Engineer: The target is a bacterial small heat shock protein (SHSP) domain: MKHSVSDLDNDYNVTQINVVFDEASELEDTALAIIHWQPLYDLYVTGDSVVVTIEIAGVAVRDFAIYLGREYLIIDGLRKSHDVFTSDCCTFHNIEIPYGRFNRKIDFPIPVEPRQYQYSVNHGILTLKLPCVKEKIIPVEEG

The starting binder is a nanobody: DVQLQASGGGSVQAGGSLRLSCVASQNIDDFMSLGWYRQVPGSQRERVALIYDGSATYAGSVEGRFTISRDNAKNSIYLQMNNLKPEDSAVYYCRAVQQRSYWGQGTQVTVSS

Backbone model:
């Protein structure tokens, strides 16, 4: 009995986000490409996890990558312009949506376990949930 | 614009102690986390100690020997380093995180055996 259907049921994961783990260094993104814009994001801590939400409306999953370390993440990608109006006879009255190469570094307030990440992409919002590093917690004396 | 000024480094023999200081240009209660990191040339910067939400965590290699503390009145954080070992030799950087990271300029610690 074949269960190739299970492989088809996993097709939603065929277009998984591209995550690169920083195993050798915390090198900053020194890309030579011209960066046109930076995505908006929120960061919060809930229980034992860091949660980052990044607005990437109009960006295909294969058009960005996440560089994920213990202290930070970098999202790098391309928002392709949609030339749905390819008519040679148009007049632009307002242009505000940023397109092109984007890059954003997001620093974490506490270290995480990058290889245990969870994610979702819904309605142009990327959500990353990153478990915090498990370490002994010692109360701090305040002056 | 936040500025962090690190100091207190120096040379010491193994088994000795040093206390690092980092003075912030604004109230340190404004930061989500405060910490000390260290870096040996050619290696990644590594976390040594971190204060978050009133509690401290430490790298395993320094647990029991190093103590992070803060003094809100002086806008300062400290790292008390006891029983120093040659492998503790590094440039030590303080870090403060708000919406972004701010780093001190670093202070060299050299431990001779």
């Amino acid at each position: 009995m074949k269960h190739s259907v299970s492989d088809l049921d996993n097709d939603y994961n065929v277009t998984q986000i591209n995550v690169v783990f920083d195993e050798a260094s915390e090198l900053e993104d020194t890309a030579l490409a011209i960066i046109h814009w930076q995505p908006l994001y929120d960061l919060y801590v809930t229980g034992d996890s860091v949660v980052v939400t990044i607005e990437i409306a109009g960006v295909a999953v294969r058009d960005f990558a996440i560089y994920l370390g213990r202290e930070y993440l970098i999202i790098d990608g391309l928002r392709k312009s949609h030339d749905v109006f390819t008519s040679d006879c148009c007049t632009f009255h307002n242009i505000e949506i940023p397109y092109g190469r984007f890059n954003r570094k997001i620093d974490f307030p506490i270290p995480v376990e990058p290889r245990q990440y969870q994610y979702s992409v819904n309605h142009g919002i990327l959500t990353l949930k990153l478990p915090c590093v498990k370490e002994k917690i010692i109360p701090v004396e305040e002056g | 614009d936040v500025q962090l000024q690190a100091s207190g480094g120096g040379s010491v023999q193994a088994g000795g102690s040093l206390r690092l200081s980092c003075v912030a240009s604004q109230n340190i209660d404004d930061f989500m986390s405060l910490g000390w990191y260290r870096q040996v040339p050619g290696s990644q910067r590594e976390r040594v100690a971190l204060i978050y939400d009133g509690s401290a965590t430490y790298a395993g290699s320094v647990e029991g020997r190093f103590t992070i503390s803060r003094d809100n009145a002086k806008n300062s954080i400290y790292l008390q380093m006891n029983n120093l070992k040659p492998e503790d030799s590094a440039v030590y950087y303080c870090r403060a995180v708000q919406q972004r990271s701010y780093w001190g300029q670093g202070t060299q610690v050299t431990v001779s055996s």

How does it sit?

Analyst: Its CDR2 runs along the target's E135–V140 stretch, pairing backbone to backbone. CDR1, CDR3 and part of CDR2 cover target D107–I110, while binder Y37 and R95 reach target E71. Numbering is sequential along each chain, with no antibody scheme. Every structure and binding change here is computed, and none is confirmed by measurement.

Engineer: The first mutant combines G54→R and T57→E in CDR2. Binder G54 hydrogen-bonds to the backbone of target V140, and T57 rests against target E135 and I137. Does the pair improve the predicted fit?

Analyst: No, predicted binding worsens, and the mutant has no reliable placement. A glutamate near target E135 might be repelled, but either substitution could be responsible.

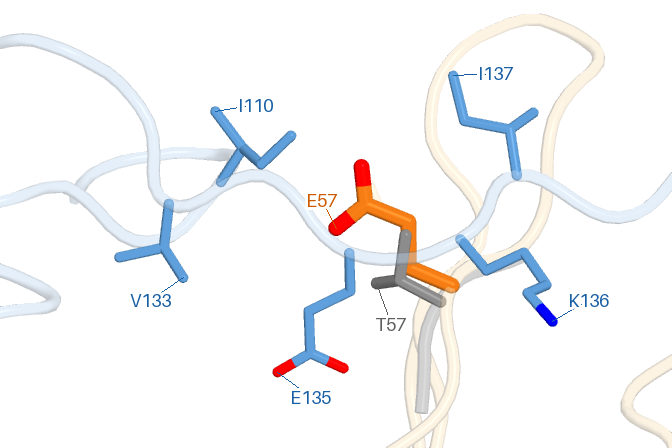
T57→E near target E135, K136 and I137, with the old side chain gray, the new one orange and target residues blue. Only one of the repeated predictions is pictured each time, with dashes for its possible hydrogen bonds; the discussion ignores those that don't recur across predictions.

Engineer: Does S55→T with T57→E hurt binding? Binder S55 only grazes target I137–V140, and T57 leans on E135 and I137.

Analyst: Yes, it is predicted to hurt, again leaving the pose uncertain. The shared glutamate is a suspect, though neither mutant isolates it.

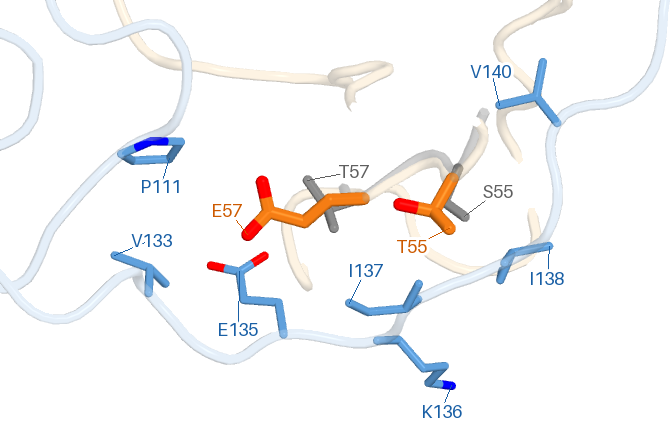
S55→T and T57→E beside target E135–I138 and V140.

Engineer: Binder Y52 in CDR2 lies against target P109 and I110. Does Y52→M outperform the parent sequence?

Analyst: No, it is predicted to underperform, with no dependable pose. A flexible methionine probably cannot replace a flat ring on this nonpolar patch.

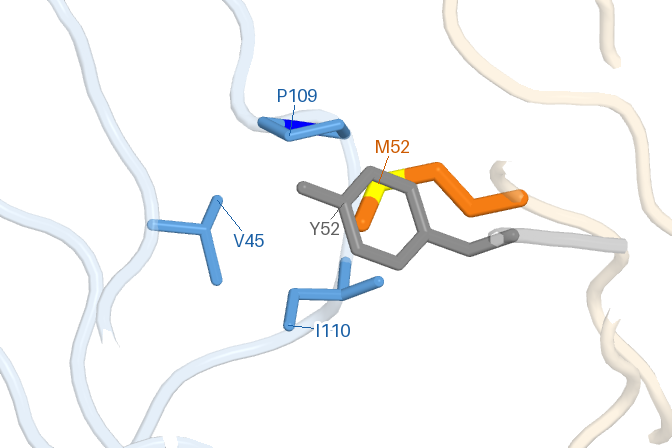
Y52→M near target V45, P109 and I110.

Engineer: Should G54→W, at the backbone bond to target V140, count as a gain?

Analyst: No, predicted binding is about neutral, so the parent sequence stays. The bond survives and the ring meets target V140 and E142. Possibly offsetting that, binder D71 nears the like-charged E142, and R95 and V97 lose contacts with target F108 and P109.

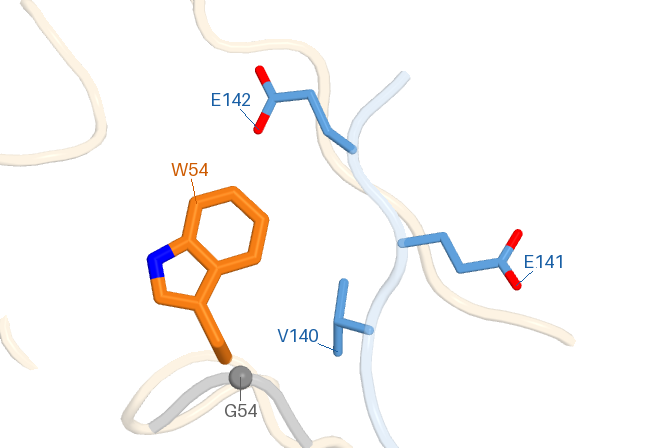
G54→W beside target V140, E141 and E142.

Engineer: Binder I51 in CDR2 presses on target V140. Tell me if I51→A compromises binding.

Analyst: It doesn't; predicted binding strengthens, and this becomes the parent sequence. Alanine hardly reaches V140 and binder R95 loses its bond to target F108, but binder R70 gains a backbone bond with target E141. Less bulk may let the target's tail settle against the framework.

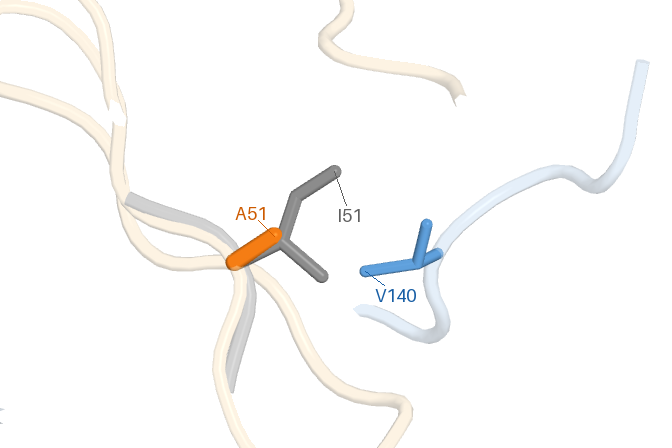
I51→A next to target V140.

Engineer: Next come T57→Y and, in CDR3, S101→H. Binder T57 now hydrogen-bonds to target E135 and touches I137, while S101 bonds to target D107 through backbone and side chain. Is the fit better?

Analyst: No, predicted binding is far worse, with no trustworthy pose. Either ring could crowd a site suited to a small polar residue.

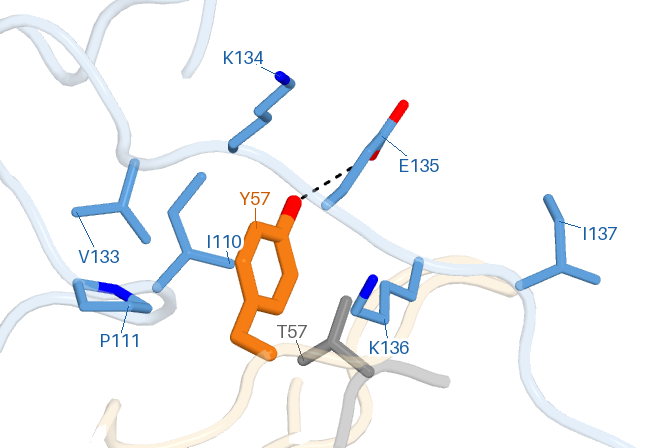
T57→Y near target V133–I137.

Engineer: Binder Y52 contacts target V45, P109 and I110, while V97 in CDR3 skims D107–P109. Does Y52→W with V97→P hurt?

Analyst: Yes, severely in the prediction, and the binder cannot be placed with confidence. Tryptophan may be too large at 52, or proline may distort CDR3.

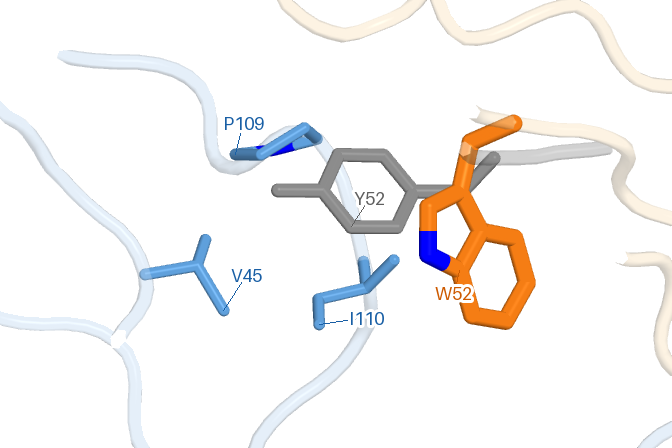
Y52→W overlaid on the parent sequence's pose, near target V45, P109 and I110.

Engineer: Does S101→T, at the hydrogen bonds to target D107, beat the parent sequence?

Analyst: No, it is predicted to fall behind. Threonine keeps those bonds and fits against D107. Binder R95 regains its bond to target F108 but loses its salt bridge with E71, which may be the greater cost.

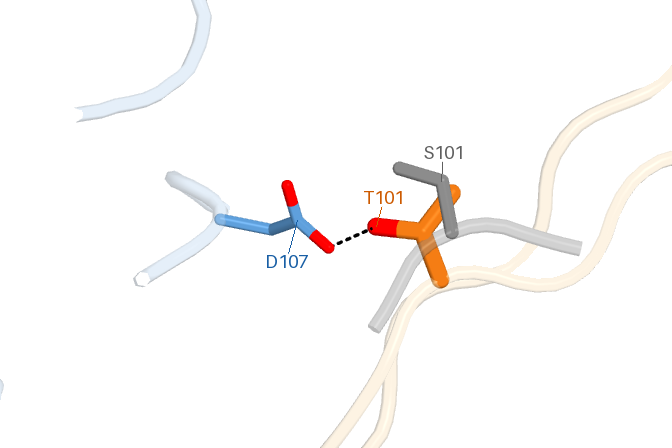
S101→T beside target D107.

Engineer: Binder A51 scarcely meets target V140. Is A51→L a gain?

Analyst: No, it is predicted to lose binding. Leucine reaches V140, but binder R70 loses contact with that residue and T57 lets go of target E135. Both leucine and isoleucine trail alanine, suggesting that bulk here displaces the tail.

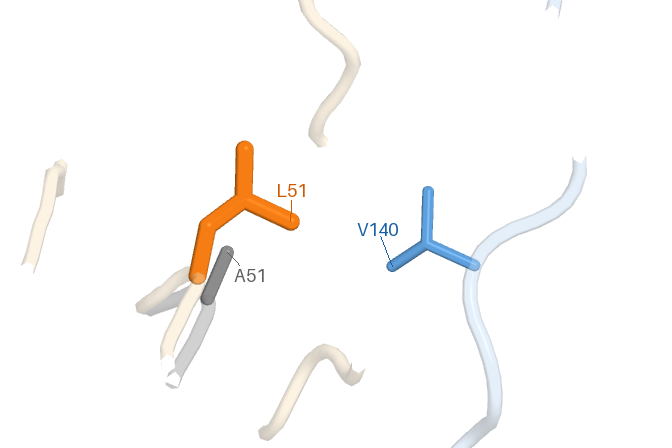
A51→L next to target V140.

Engineer: Tell me if V97→W with S101→T compromises binding. Binder V97 only brushes target D107–P109, and S101 bonds to D107.

Analyst: It doesn't; predicted binding improves, and both enter the parent sequence. Tryptophan covers D107–P109 and bonds to D107's backbone, while T101 keeps serine's bonds. Binder R95 gains bonds to the backbone of target F108 and P109, though M32, Y37 and T57 each give up a contact. Since S101→T alone fares worse, tryptophan filling this surface probably drives the gain.

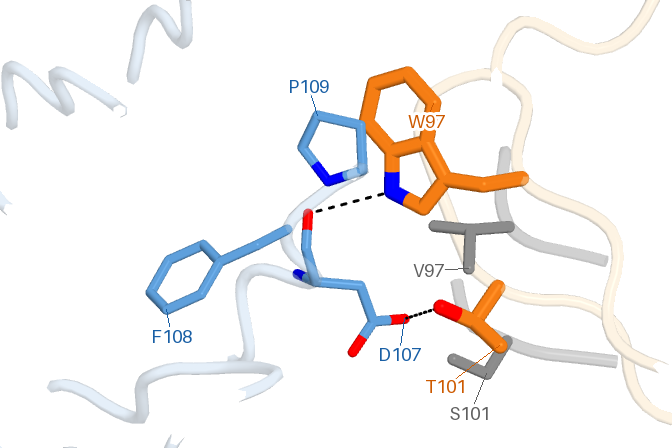
V97→W and S101→T by target D107, F108 and P109.

Engineer: Binder R95 in CDR3 hydrogen-bonds to the backbone of target F108 and P109. Does R95→Y improve complementarity?

Analyst: No, predicted binding drops sharply and the pose becomes unreliable. Tyrosine probably cannot match arginine's ability to donate several hydrogen bonds to backbone carbonyls.

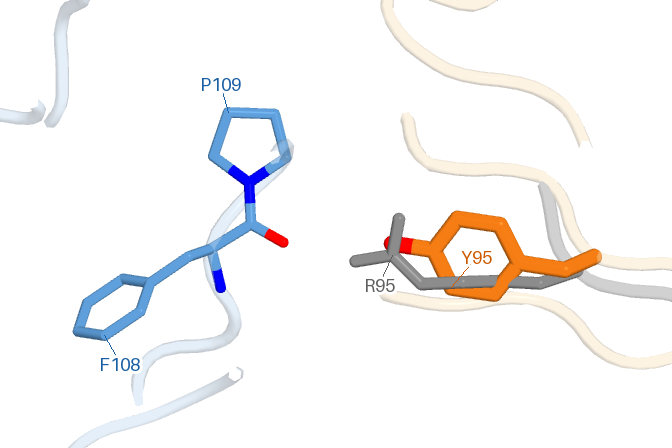
R95→Y near target F108 and P109.

Engineer: Binder S55 grazes target I137–V140, and T57 rests on E135. Does S55→T with T57→D hurt?

Analyst: No, it is predicted to help, and both carry forward. T55 meets target I137 and P139. D57 contacts K134 and I137 and bonds to the backbone of E135 and K136. Binder R47 and Y58 gain bonds to target V133 and K136, while S69 and R70 lose hold of V140–E141. Aspartate may suit this backbone better than the longer glutamate, so charge alone seems a poor explanation for the earlier losses. The parent sequence has changed since then, however, and neither substitution is isolated.

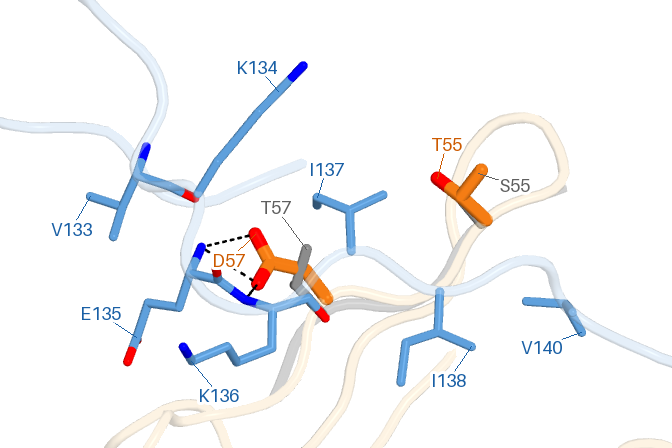
S55→T and T57→D along target V133–I138 and V140.

Engineer: Binder Y52 touches target V45 and I110, while R95 forms a salt bridge with E71 and bonds to F108 and P109. Does Y52→I with R95→A outperform the parent sequence?

Analyst: No, it is predicted to do far worse, without a credible pose. Losing the ring or the arginine could explain that, as single substitutions at both positions also fare worse.

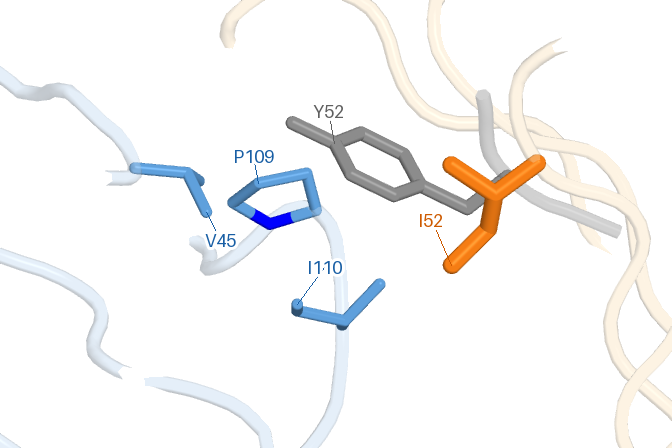
Y52→I overlaid on the parent sequence's pose, near target V45, P109 and I110.

Engineer: Binder D57 engages target K134–I137, and W97 covers L43 and D107–P109. Is reverting both, D57→T with W97→V, a gain?

Analyst: No, the predicted loss is large. Threonine bonds to target E135 and touches I137, but valine hardly reaches D107–P109. Binder R47, Y58 and G60 lose bonds to target V133, K136 and E135. T55 and T101 remain, so D57 and W97 appear important, though their shares are unresolved.

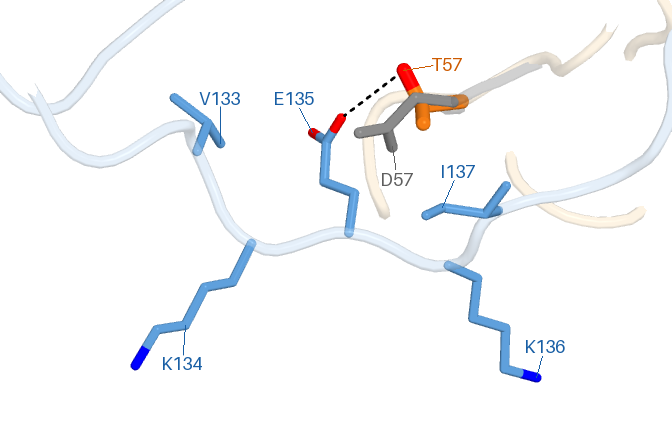
D57→T beside target V133–I137.

Engineer: Binder Y58 in CDR2 pairs with the backbone of target K136 and leans on I138. Tell me if Y58→A compromises binding.

Analyst: It doesn't; predicted binding strengthens, and the substitution is kept. Alanine preserves both contacts. Binder A56 closes on I138, and I68 meets target V140 and pairs with E141's backbone, although the G54–V140 bond and W97–L43 contact go. Removing the ring may let the tail lie closer to the framework.

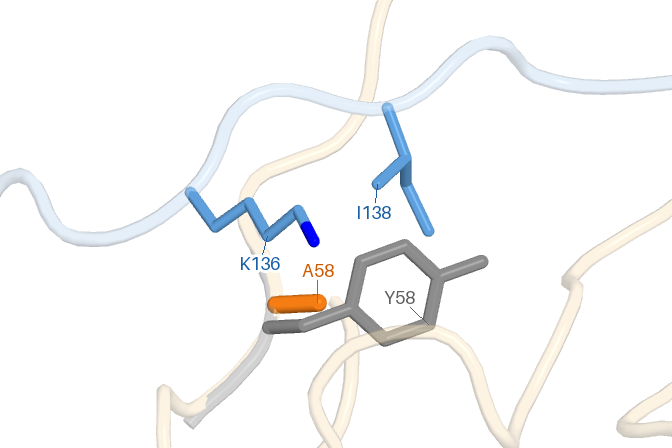
Y58→A beside target K136 and I138.

Engineer: Which design comes out best overall?

Analyst: That last mutant, carrying I51→A, S55→T, T57→D, Y58→A, V97→W and S101→T. It is predicted to bind far better than the start, with a confidently modelled interface: DVQLQASGGGSVQAGGSLRLSCVASQNIDDFMSLGWYRQVPGSQRERVALAYDGTADAAGSVEGRFTISRDNAKNSIYLQMNNLKPEDSAVYYCRAWQQRTYWGQGTQVTVSS

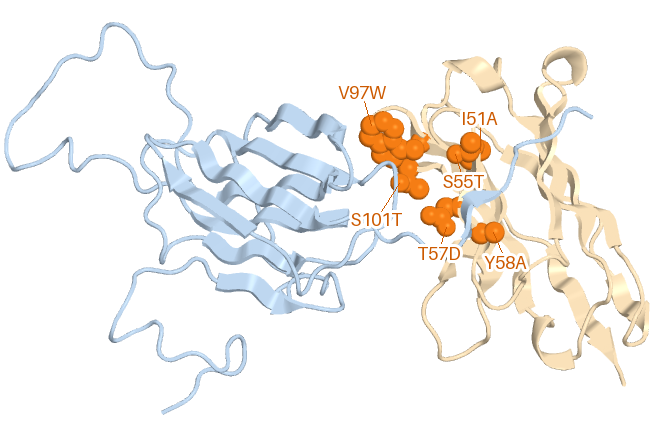
The final complex, with the target pale blue, the binder pale orange and side chains that differ from the start as orange spheres.

Engineer: What does this target want from a binder?

Analyst: The predictions favor a hold on two regions. Around target D107–I110, they favor tyrosine at binder 52 against V45 and I110, tryptophan at 97 over D107–P109, and arginine at 95 bonding to the backbone and pairing with E71. A small hydroxyl residue suits 101, though threonine shows no benefit alone.

Along target V133–G143, they favor backbone pairing from binder 56, 58, 68 and 70, with alanines at 51 and 58 apparently leaving room. Aspartate at 57, alongside threonine at 55, engages the target's backbone, while binder R47 and E63 form salt bridges with E135 and K136.

They argue against replacing Y52 or R95 and against bulk at 51 or 58. Less certainly, since these appear only in pairs, they disfavor glutamate or tyrosine at 57, proline at 97 and histidine at 101.